Client: My target is a transthyretin/hydroxyisourate hydrolase domain-containing protein, possibly just one domain of it.

Target sequence: MKLVVSVMDGTNGQPADGLSVRLEQFGLDGWRRIWKGITGEDGRSGCAVSPGEIDGFSRLTLETDRYFATLGLRPFYSHITVELSGGEPHDRQELSVVLTPHGYVVCGAG

Starting antibody Fv: VH: QVQLVQSGAEVKKPGSSVKVSCKASGGSLKKYPVSWVRQAPGQGLEWMGGILVRLGDTNYAQKFQGRVTITADESSAYMELSSLRSEDTAVYYCATEVFKRRRVDSNYWGQGTLVTVSS VL: DIQMTQSPSTLSASVGDRVTITCRASQNVDDLVAWYQQKPGKAPNLLIYKASLLVTGVPSRFSGSGSGTEFTLTISSLQPDDLATYYCQQRSNRPTFGQGTKVEVK

Predicted starting complex, target first:
Amino acid sequence: MKLVVSVMDGTNGQPADGLSVRLEQFGLDGWRRIWKGITGEDGRSGCAVSPGEIDGFSRLTLETDRYFATLGLRPFYSHITVELSGGEPHDRQELSVVLTPHGYVVCGAG
Amino acid sequence: QVQLVQSGAEVKKPGSSVKVSCKASGGSLKKYPVSWVRQAPGQGLEWMGGILVRLGDTNYAQKFQGRVTITADESSAYMELSSLRSEDTAVYYCATEVFKRRRVDSNYWGQGTLVTVSS
Amino acid sequence: DIQMTQSPSTLSASVGDRVTITCRASQNVDDLVAWYQQKPGKAPNLLIYKASLLVTGVPSRFSGSGSGTEFTLTISSLQPDDLATYYCQQRSNRPTFGQGTKVEVK
Repeated sequence: MKLVVSVMDGTNGQPADGLSVRLEQFGLDGWRRIWKGITGEDGRSGCAVSPGEIDGFSRLTLETDRYFATLGLRPFYSHITVELSGGEPHDRQELSVVLTPHGYVVCGAG
Repeated sequence: QVQLVQSGAEVKKPGSSVKVSCKASGGSLKKYPVSWVRQAPGQGLEWMGGILVRLGDTNYAQKFQGRVTITADESSAYMELSSLRSEDTAVYYCATEVFKRRRVDSNYWGQGTLVTVSS
Repeated sequence: DIQMTQSPSTLSASVGDRVTITCRASQNVDDLVAWYQQKPGKAPNLLIYKASLLVTGVPSRFSGSGSGTEFTLTISSLQPDDLATYYCQQRSNRPTFGQGTKVEVK
């Protein structure tokens, strides 16, 4: 399965380039990072994960405070964390995000 | 079914090091974290650290920072503890968990390795 | 590190009794608490994770509850096979165990 995050910066209408993301899984040693990435010029980042790596509790965190700091902005929230639903295997899952310093919208797409 | 088999008991002198191995049989540790827990005689459980075998990422209890090194390959994990003291006398366990559909399906523990530190 | 304090340290109970063990965390750990059973000479065995979720195959007489800093493990009707030492563990940040609760026959 491939997980893709696609992020648009709602303040300027452009892809959010350079946004750090991490995928974590909860287990016997707590939350462990199983992947990290950074969005590119197209605002996207993705990774391949196996079903065994996401069968438990997984979450995706977007490090938005660092992103807005590079733009000289102070966001109302520090980061966005989305707990992923474990589910049926798919070739690809996509998370679409539009963010501003004061709000965000997160939508799933299969 | 996964079984975790640990290396045998050891007797060590203060100031030396010990390396305990933990081998998976019938499966791979590649996708799962391996945790190390010790128990001194008559005492409770103490988490030492762990590794996600696939990524090599480690995390250690603050108490053991600088003395513990955890490593792994696809089928085995290793815990090395240096600068041993008599307080390090304990049974050392390795452990892992397997999830199915957001539920822990199985938890696996090695048989334990007694490490005795005495002068 | 987050400290986990269990009570009681020792509990005497009869077969059929309802047993309750509590665990307090030194700071908020959300629901990220696990409970283990350990019999003498054996490795621990996971019963419950995320405060209330039973591991596959654990008898339904075991239950867990709590969030934040206070957690409980309950055995609704104690069986002979349940005589053991029980440990809570937080998994929020660098896991730590409680000191254990020994359940003995009265």

Where is the site?

Consultant: It spans a strand-loop-strand stretch from F26 to I34, the segment E53 to F57, and E83 and L84. Numbering is sequential along each chain; antibody residues carry VH or VL, and bare ones are the target's. Every structure and binding outcome here is a computer prediction, with nothing measured.

Client: What does VH F99W + VL D31N do?

Consultant: VH F99 rests on D55 and G56, while VL D31 has no steady contact. The step brings a predicted gain and becomes the incumbent. VH W99 covers F26, G27, G56 and F57, so its larger ring probably bridges the two segments better. VL N31 stays off the target, though neither mutation is isolated.

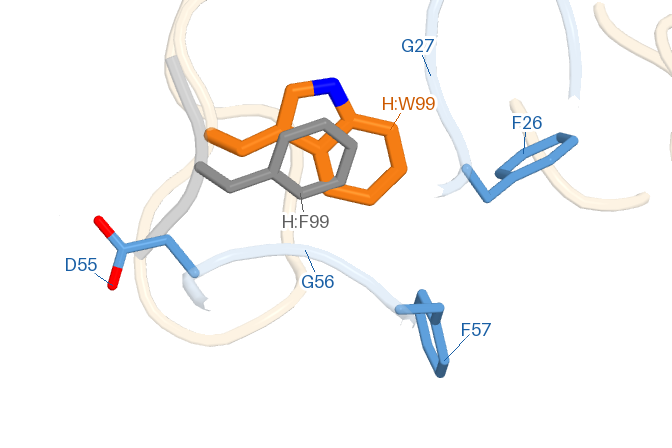
VH F99W beside F26, G27, G56 and F57, with the old side chain gray, the new orange and the target blue. In every panel, a dashed line is a polar contact in that particular model; the discussion ignores those that don't recur across predictions.

Client: From there, VH R102I + VL R91I?

Consultant: VH R102 lies against G56 and F57 and pairs backbones with D55. VL R91 contacts F26 to L28, hydrogen-bonding to G27's backbone. Predicted affinity falls sharply, and no reliable pose emerges. Isoleucine plausibly lacks arginine's reach and polar tip.

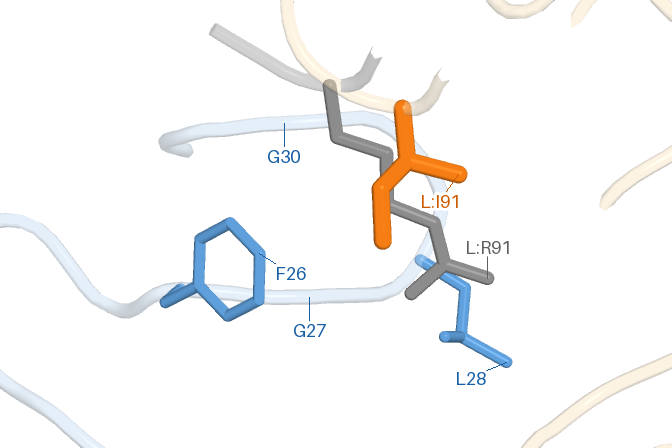
VL R91I near F26, G27 and L28.

Client: How about VH P33T + VH N59M?

Consultant: VH P33 touches L28, and VH N59 grazes R32. Predicted binding is essentially unchanged, so the incumbent stays. VH T33 meets D29 and VH M59 leans on R32, but the losses of an I34 contact and the R33 salt bridge may offset that.

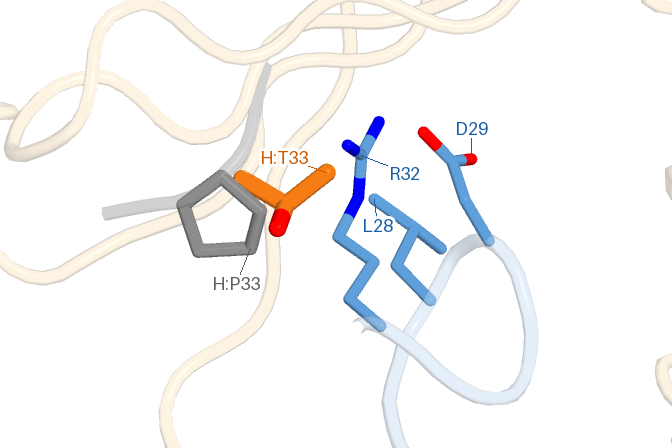
VH P33T near L28, D29 and R32.

Client: And VH N59E + VH W99F + VH R101M + VL L32V?

Consultant: VH N59 skims R32, VH W99 spans its aromatic patch, VH R101 brushes D55, and VL L32 touches F26. This is a large predicted loss, without a credible pose. Shrinking both side chains at F26 may contribute.

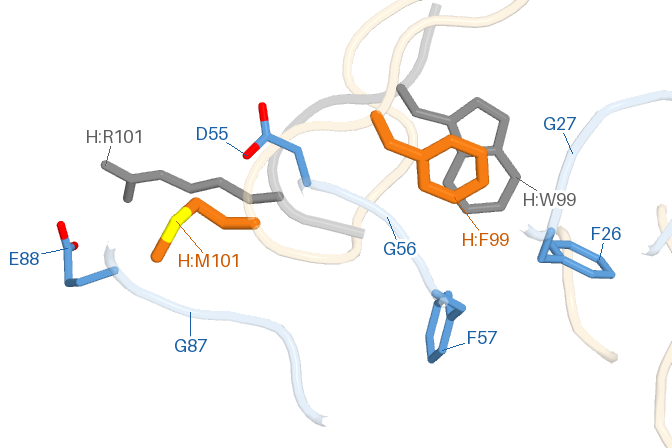
VH W99F + VH R101M near F26, D55 and F57.

Client: VH S35N + VH L55Q + VH R102Q + VL R91G?

Consultant: VH S35 touches L28 and hydrogen-bonds to D29, VH L55 meets I34, and the arginines hold F57 and the L28 loop. The variant is far less likely to bind, by the model, which cannot place it confidently. Several anchors change together, so none can be singled out.

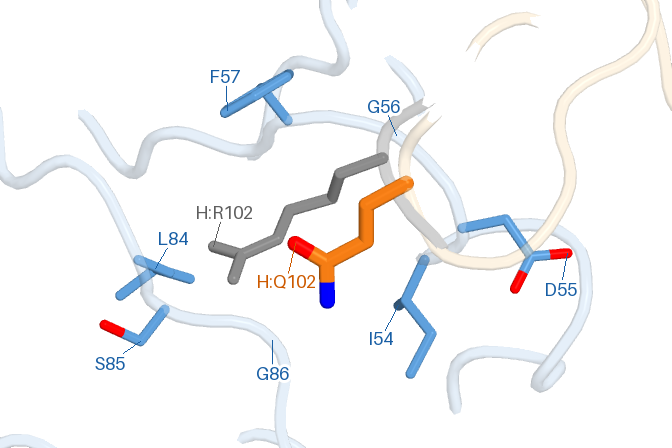
VH R102Q, overlaid on the incumbent's pose, near D55, F57 and L84.

Client: What of VH P33N + VH L55I + VH D57A + VL R91G?

Consultant: The old residues contact L28, I34, R32 and R33, and F26 to L28, respectively. Predicted binding is greatly reduced, with no dependable pose. Alanine cannot keep VH D57's salt bridges, and glycine presumably leaves a gap beside the loop.

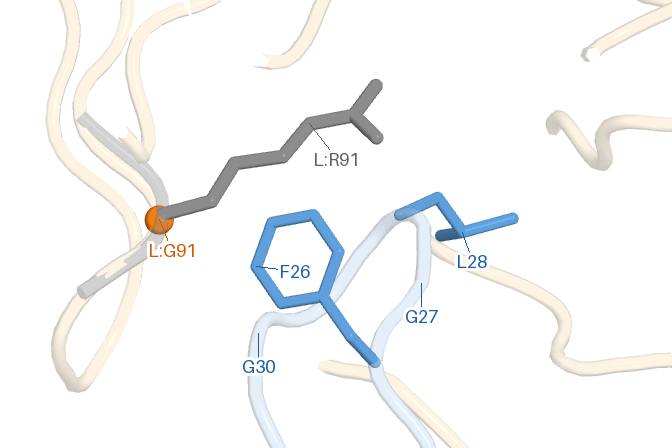
VL R91G, overlaid on the incumbent's pose, near F26, G27 and L28.

Client: VH Y32L + VH N59M?

Consultant: VH Y32 has no lasting contact, and VH N59 only grazes R32. Predicted affinity stays about level, and neither mutation is kept. Methionine again settles against R32, and VH E97 gains a hydrogen bond to L28's backbone, apparently to little effect.

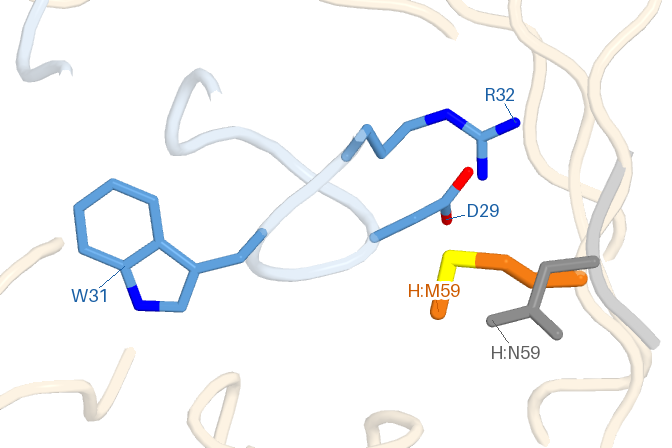
VH N59M near D29, W31 and R32.

Client: VH W99F + VL D30E + VL V55A + VL P95I?

Consultant: VH W99 covers the F26 and F57 patch, VL P95 sits against D29, and the others make no steady contact. The step is predicted to diminish binding severely, leaving the pose uncertain. The starting design docks with VH F99, so replacing the rigid proline may matter too.

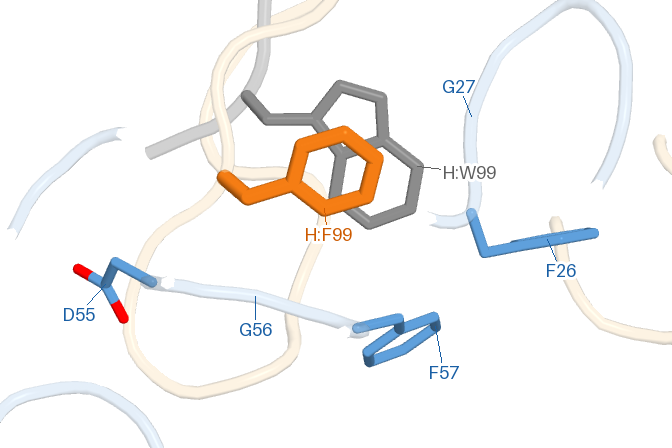
VH W99F near F26, G56 and F57.

Client: VH I51E + VH L55Q + VL L32M + VL Q89F?

Consultant: VH I51 skims D29 and R32, VH L55 touches I34, VL L32 meets F26, and VL Q89 brushes L28. Predicted affinity falls steeply. Yet VH E51 makes a backbone hydrogen bond to R32, VH Q55 shifts to W35, VL M32 keeps F26, and VL F89 reaches L28. VH P33 loses L28 and VH D57 its backbone bond to R32, but the contacts hardly explain so large a drop.

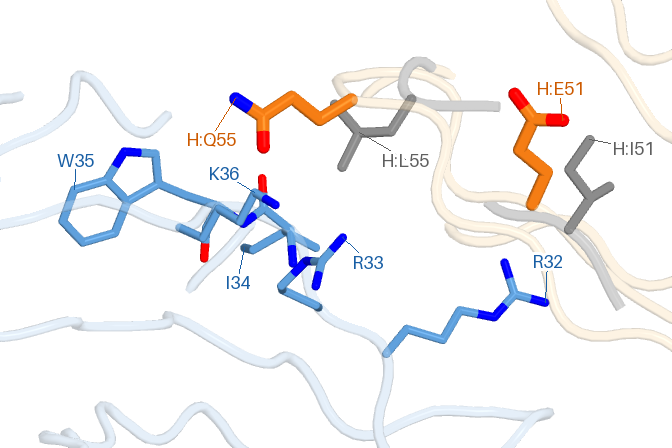
VH L55Q + VH I51E near R32, I34 and W35.

Client: VH D57L + VH E97T + VL R91V + VL S92Y?

Consultant: VH D57 pairs with R32 and R33, VH E97 and VL R91 both contact L28, and VL S92 grazes W31. A heavy predicted loss follows, with no trustworthy pose. Losing charged partners while shortening side chains around L28 could be responsible.

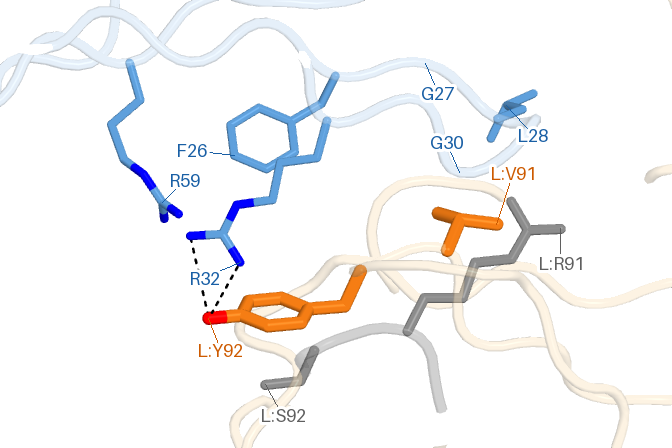
VL R91V + VL S92Y near F26, L28 and R32.

Client: VH V34I + VH G50Y + VH E97R + VL K50L?

Consultant: VH V34 and VH G50 lie at the edge of D29, VH E97 touches L28, and VL K50 lies against F26 and F57. Predicted binding is much reduced, and the pose is unresolved. Tyrosine may crowd the loop, and the charge reversal could also hurt.

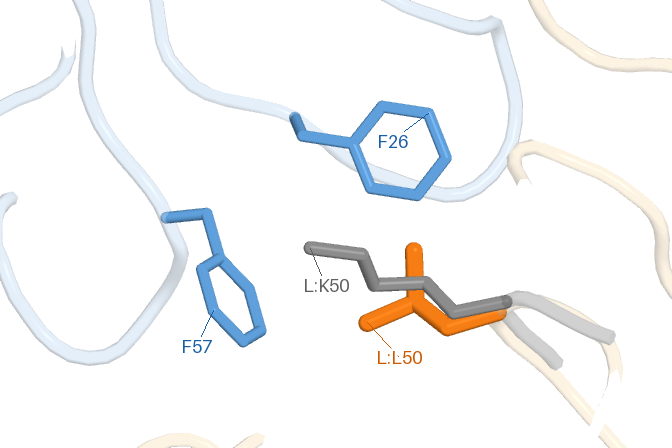
VL K50L, overlaid on the incumbent's pose, near F26 and F57.

Client: VH L55D + VH T58N + VH W99Y + VH R102Q?

Consultant: VH L55 touches I34, VH T58 skims R32, and VH W99 and VH R102 share G56 and F57. By the model, binding becomes far less likely, with no convincing pose. Aspartate seems a poor partner for nonpolar I34, though both CDR-H3 contacts change too.

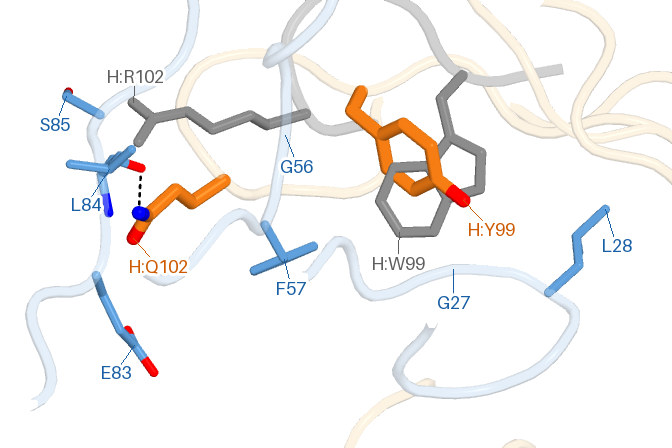
VH R102Q + VH W99Y near G56, F57 and E83.

Client: VH P33T + VH N59M + VH R101G + VL S52N?

Consultant: VH P33 touches L28, VH N59 and VH R101 brush R32 and D55, and VL S52 has no steady contact. Predicted binding is improved, making this the incumbent. VH T33 contacts L28 and D29, VH M59 meets D29 and R32, and VH K31 and VH Y32 now engage D55. The first two mutations were neutral as a pair, which points to the additions. VL N52 stays off the target, so perhaps VH G101, itself just skimming G56 and F57, lets the loops resettle.

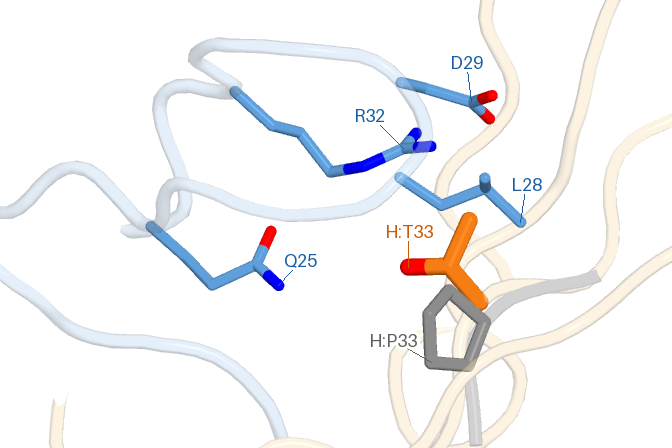
VH P33T near L28, D29 and R32, with the old binder overlaid on the new pose.

Client: On that design, VH Y32L + VH G56D + VH D57N + VH N107H?

Consultant: VH Y32 now touches D55, VH D57 has a salt bridge and backbone bond to R32, and the others lack steady contacts. Predicted affinity rises, and all four carry forward. VH L32 keeps D55, while VH D56 and VH H107 stay clear. VH N57 hydrogen-bonds to R32 and R33's backbone. An amide both donates and accepts, which may suit this strand, though its share is not isolated.

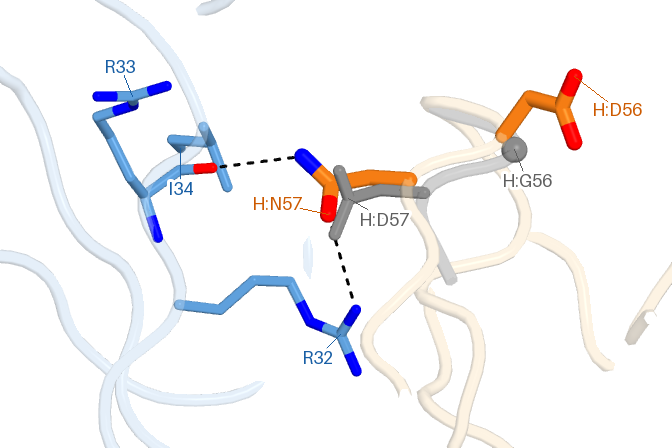
VH D57N + VH G56D near R32, R33 and I34.

Client: VH T33L + VH L52I?

Consultant: VH T33 contacts L28 and D29, and VH L52 sits against R32 and I54. These modest swaps give a large predicted loss. VH L33 keeps only L28, VH I52 loses steady contact, and VH W99 no longer leans on D55. Side-chain shape seems to matter closely here.

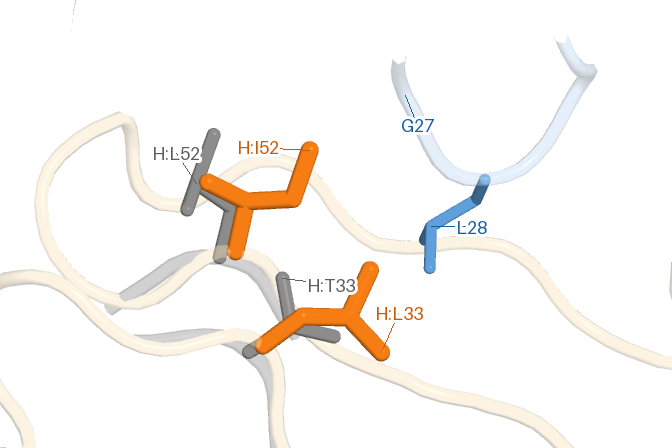
VH L52I + VH T33L near G27 and L28, with the old binder overlaid on the new pose.

Client: VH G50W + VH T58L + VH E97V + VH V98K?

Consultant: VH G50 and VH T58 graze R32, VH E97 touches L28, and VH V98 skims D55. Predicted binding drops drastically, and no firm pose results. As with tyrosine earlier, a ring replacing VH G50 may lack room.

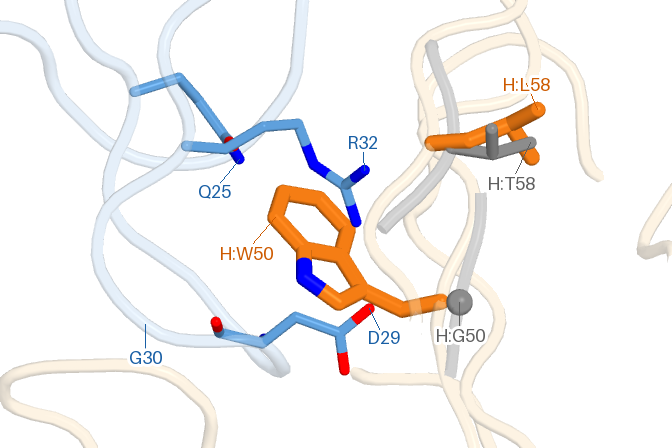
VH G50W + VH T58L, overlaid on the incumbent's pose, near D29, G30 and R32.

Client: VH T58S + VH W99F + VL R91K + VL P95Y?

Consultant: VH T58 brushes R32, VH W99 bridges F26 and G27 to D55 through F57, VL R91 touches F26 and L28, and VL P95 meets D29. The step is predicted to diminish binding greatly, with no reliable pose. Three contacts around one loop change at once, probably spoiling its fit.

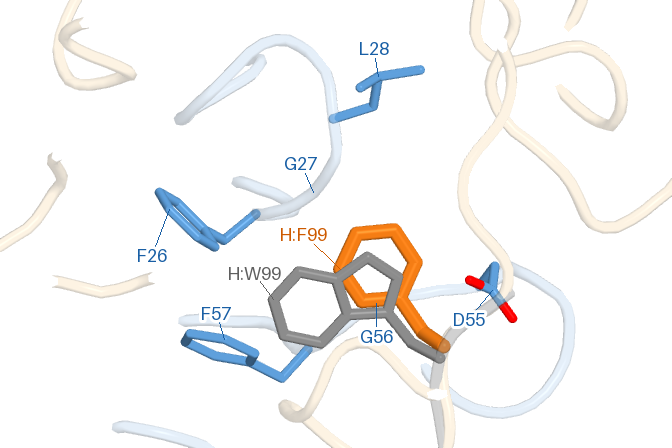
VH W99F, overlaid on the incumbent's pose, near F26, D55 and F57.

Client: Which design comes out best?

Consultant: The incumbent, a large predicted gain over the start, with a confidently modelled interface. It carries VH Y32L + P33T + G56D + D57N + N59M + F99W + R101G + N107H and VL D31N + S52N.

Final sequence: VH: QVQLVQSGAEVKKPGSSVKVSCKASGGSLKKLTVSWVRQAPGQGLEWMGGILVRLDNTMYAQKFQGRVTITADESSAYMELSSLRSEDTAVYYCATEVWKGRRVDSHYWGQGTLVTVSS VL: DIQMTQSPSTLSASVGDRVTITCRASQNVDNLVAWYQQKPGKAPNLLIYKANLLVTGVPSRFSGSGSGTEFTLTISSLQPDDLATYYCQQRSNRPTFGQGTKVEVK

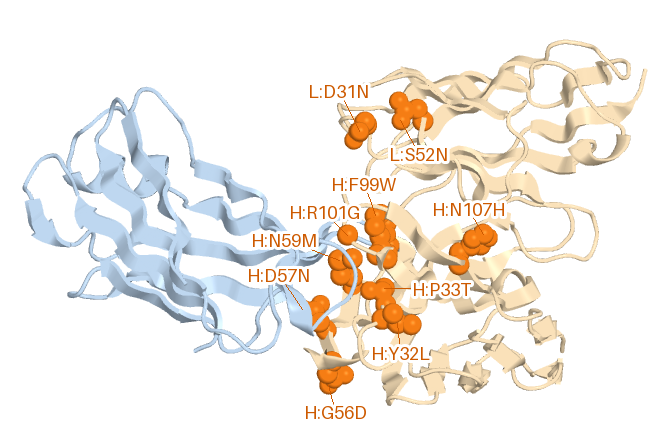
The final complex, target pale blue and binder pale orange, with side chains that differ from the start as orange spheres.

Client: So what does this target want?

Consultant: The predictions favor a large aromatic, VH W99, across F26 and F57, flanked by VL L32 and VL K50. They favor enclosing L28 and D29 with VH T33, VH E97, VL R91 and VL P95, with hydrogen bonds from VH S35 and VH W47. R32 suits an amide at VH 57 and methionine at VH 59, while I54 and I34 suit leucines at VH 52 and VH 55. VH R54 and VH R102 supply positive charge for E53 and E83.

They disfavor bulk at VH 50 and replacing VL R91, VH R102, VH W99, VH E97 or VH L55. Each warning rests on combined mutations, so individual blame remains an inference.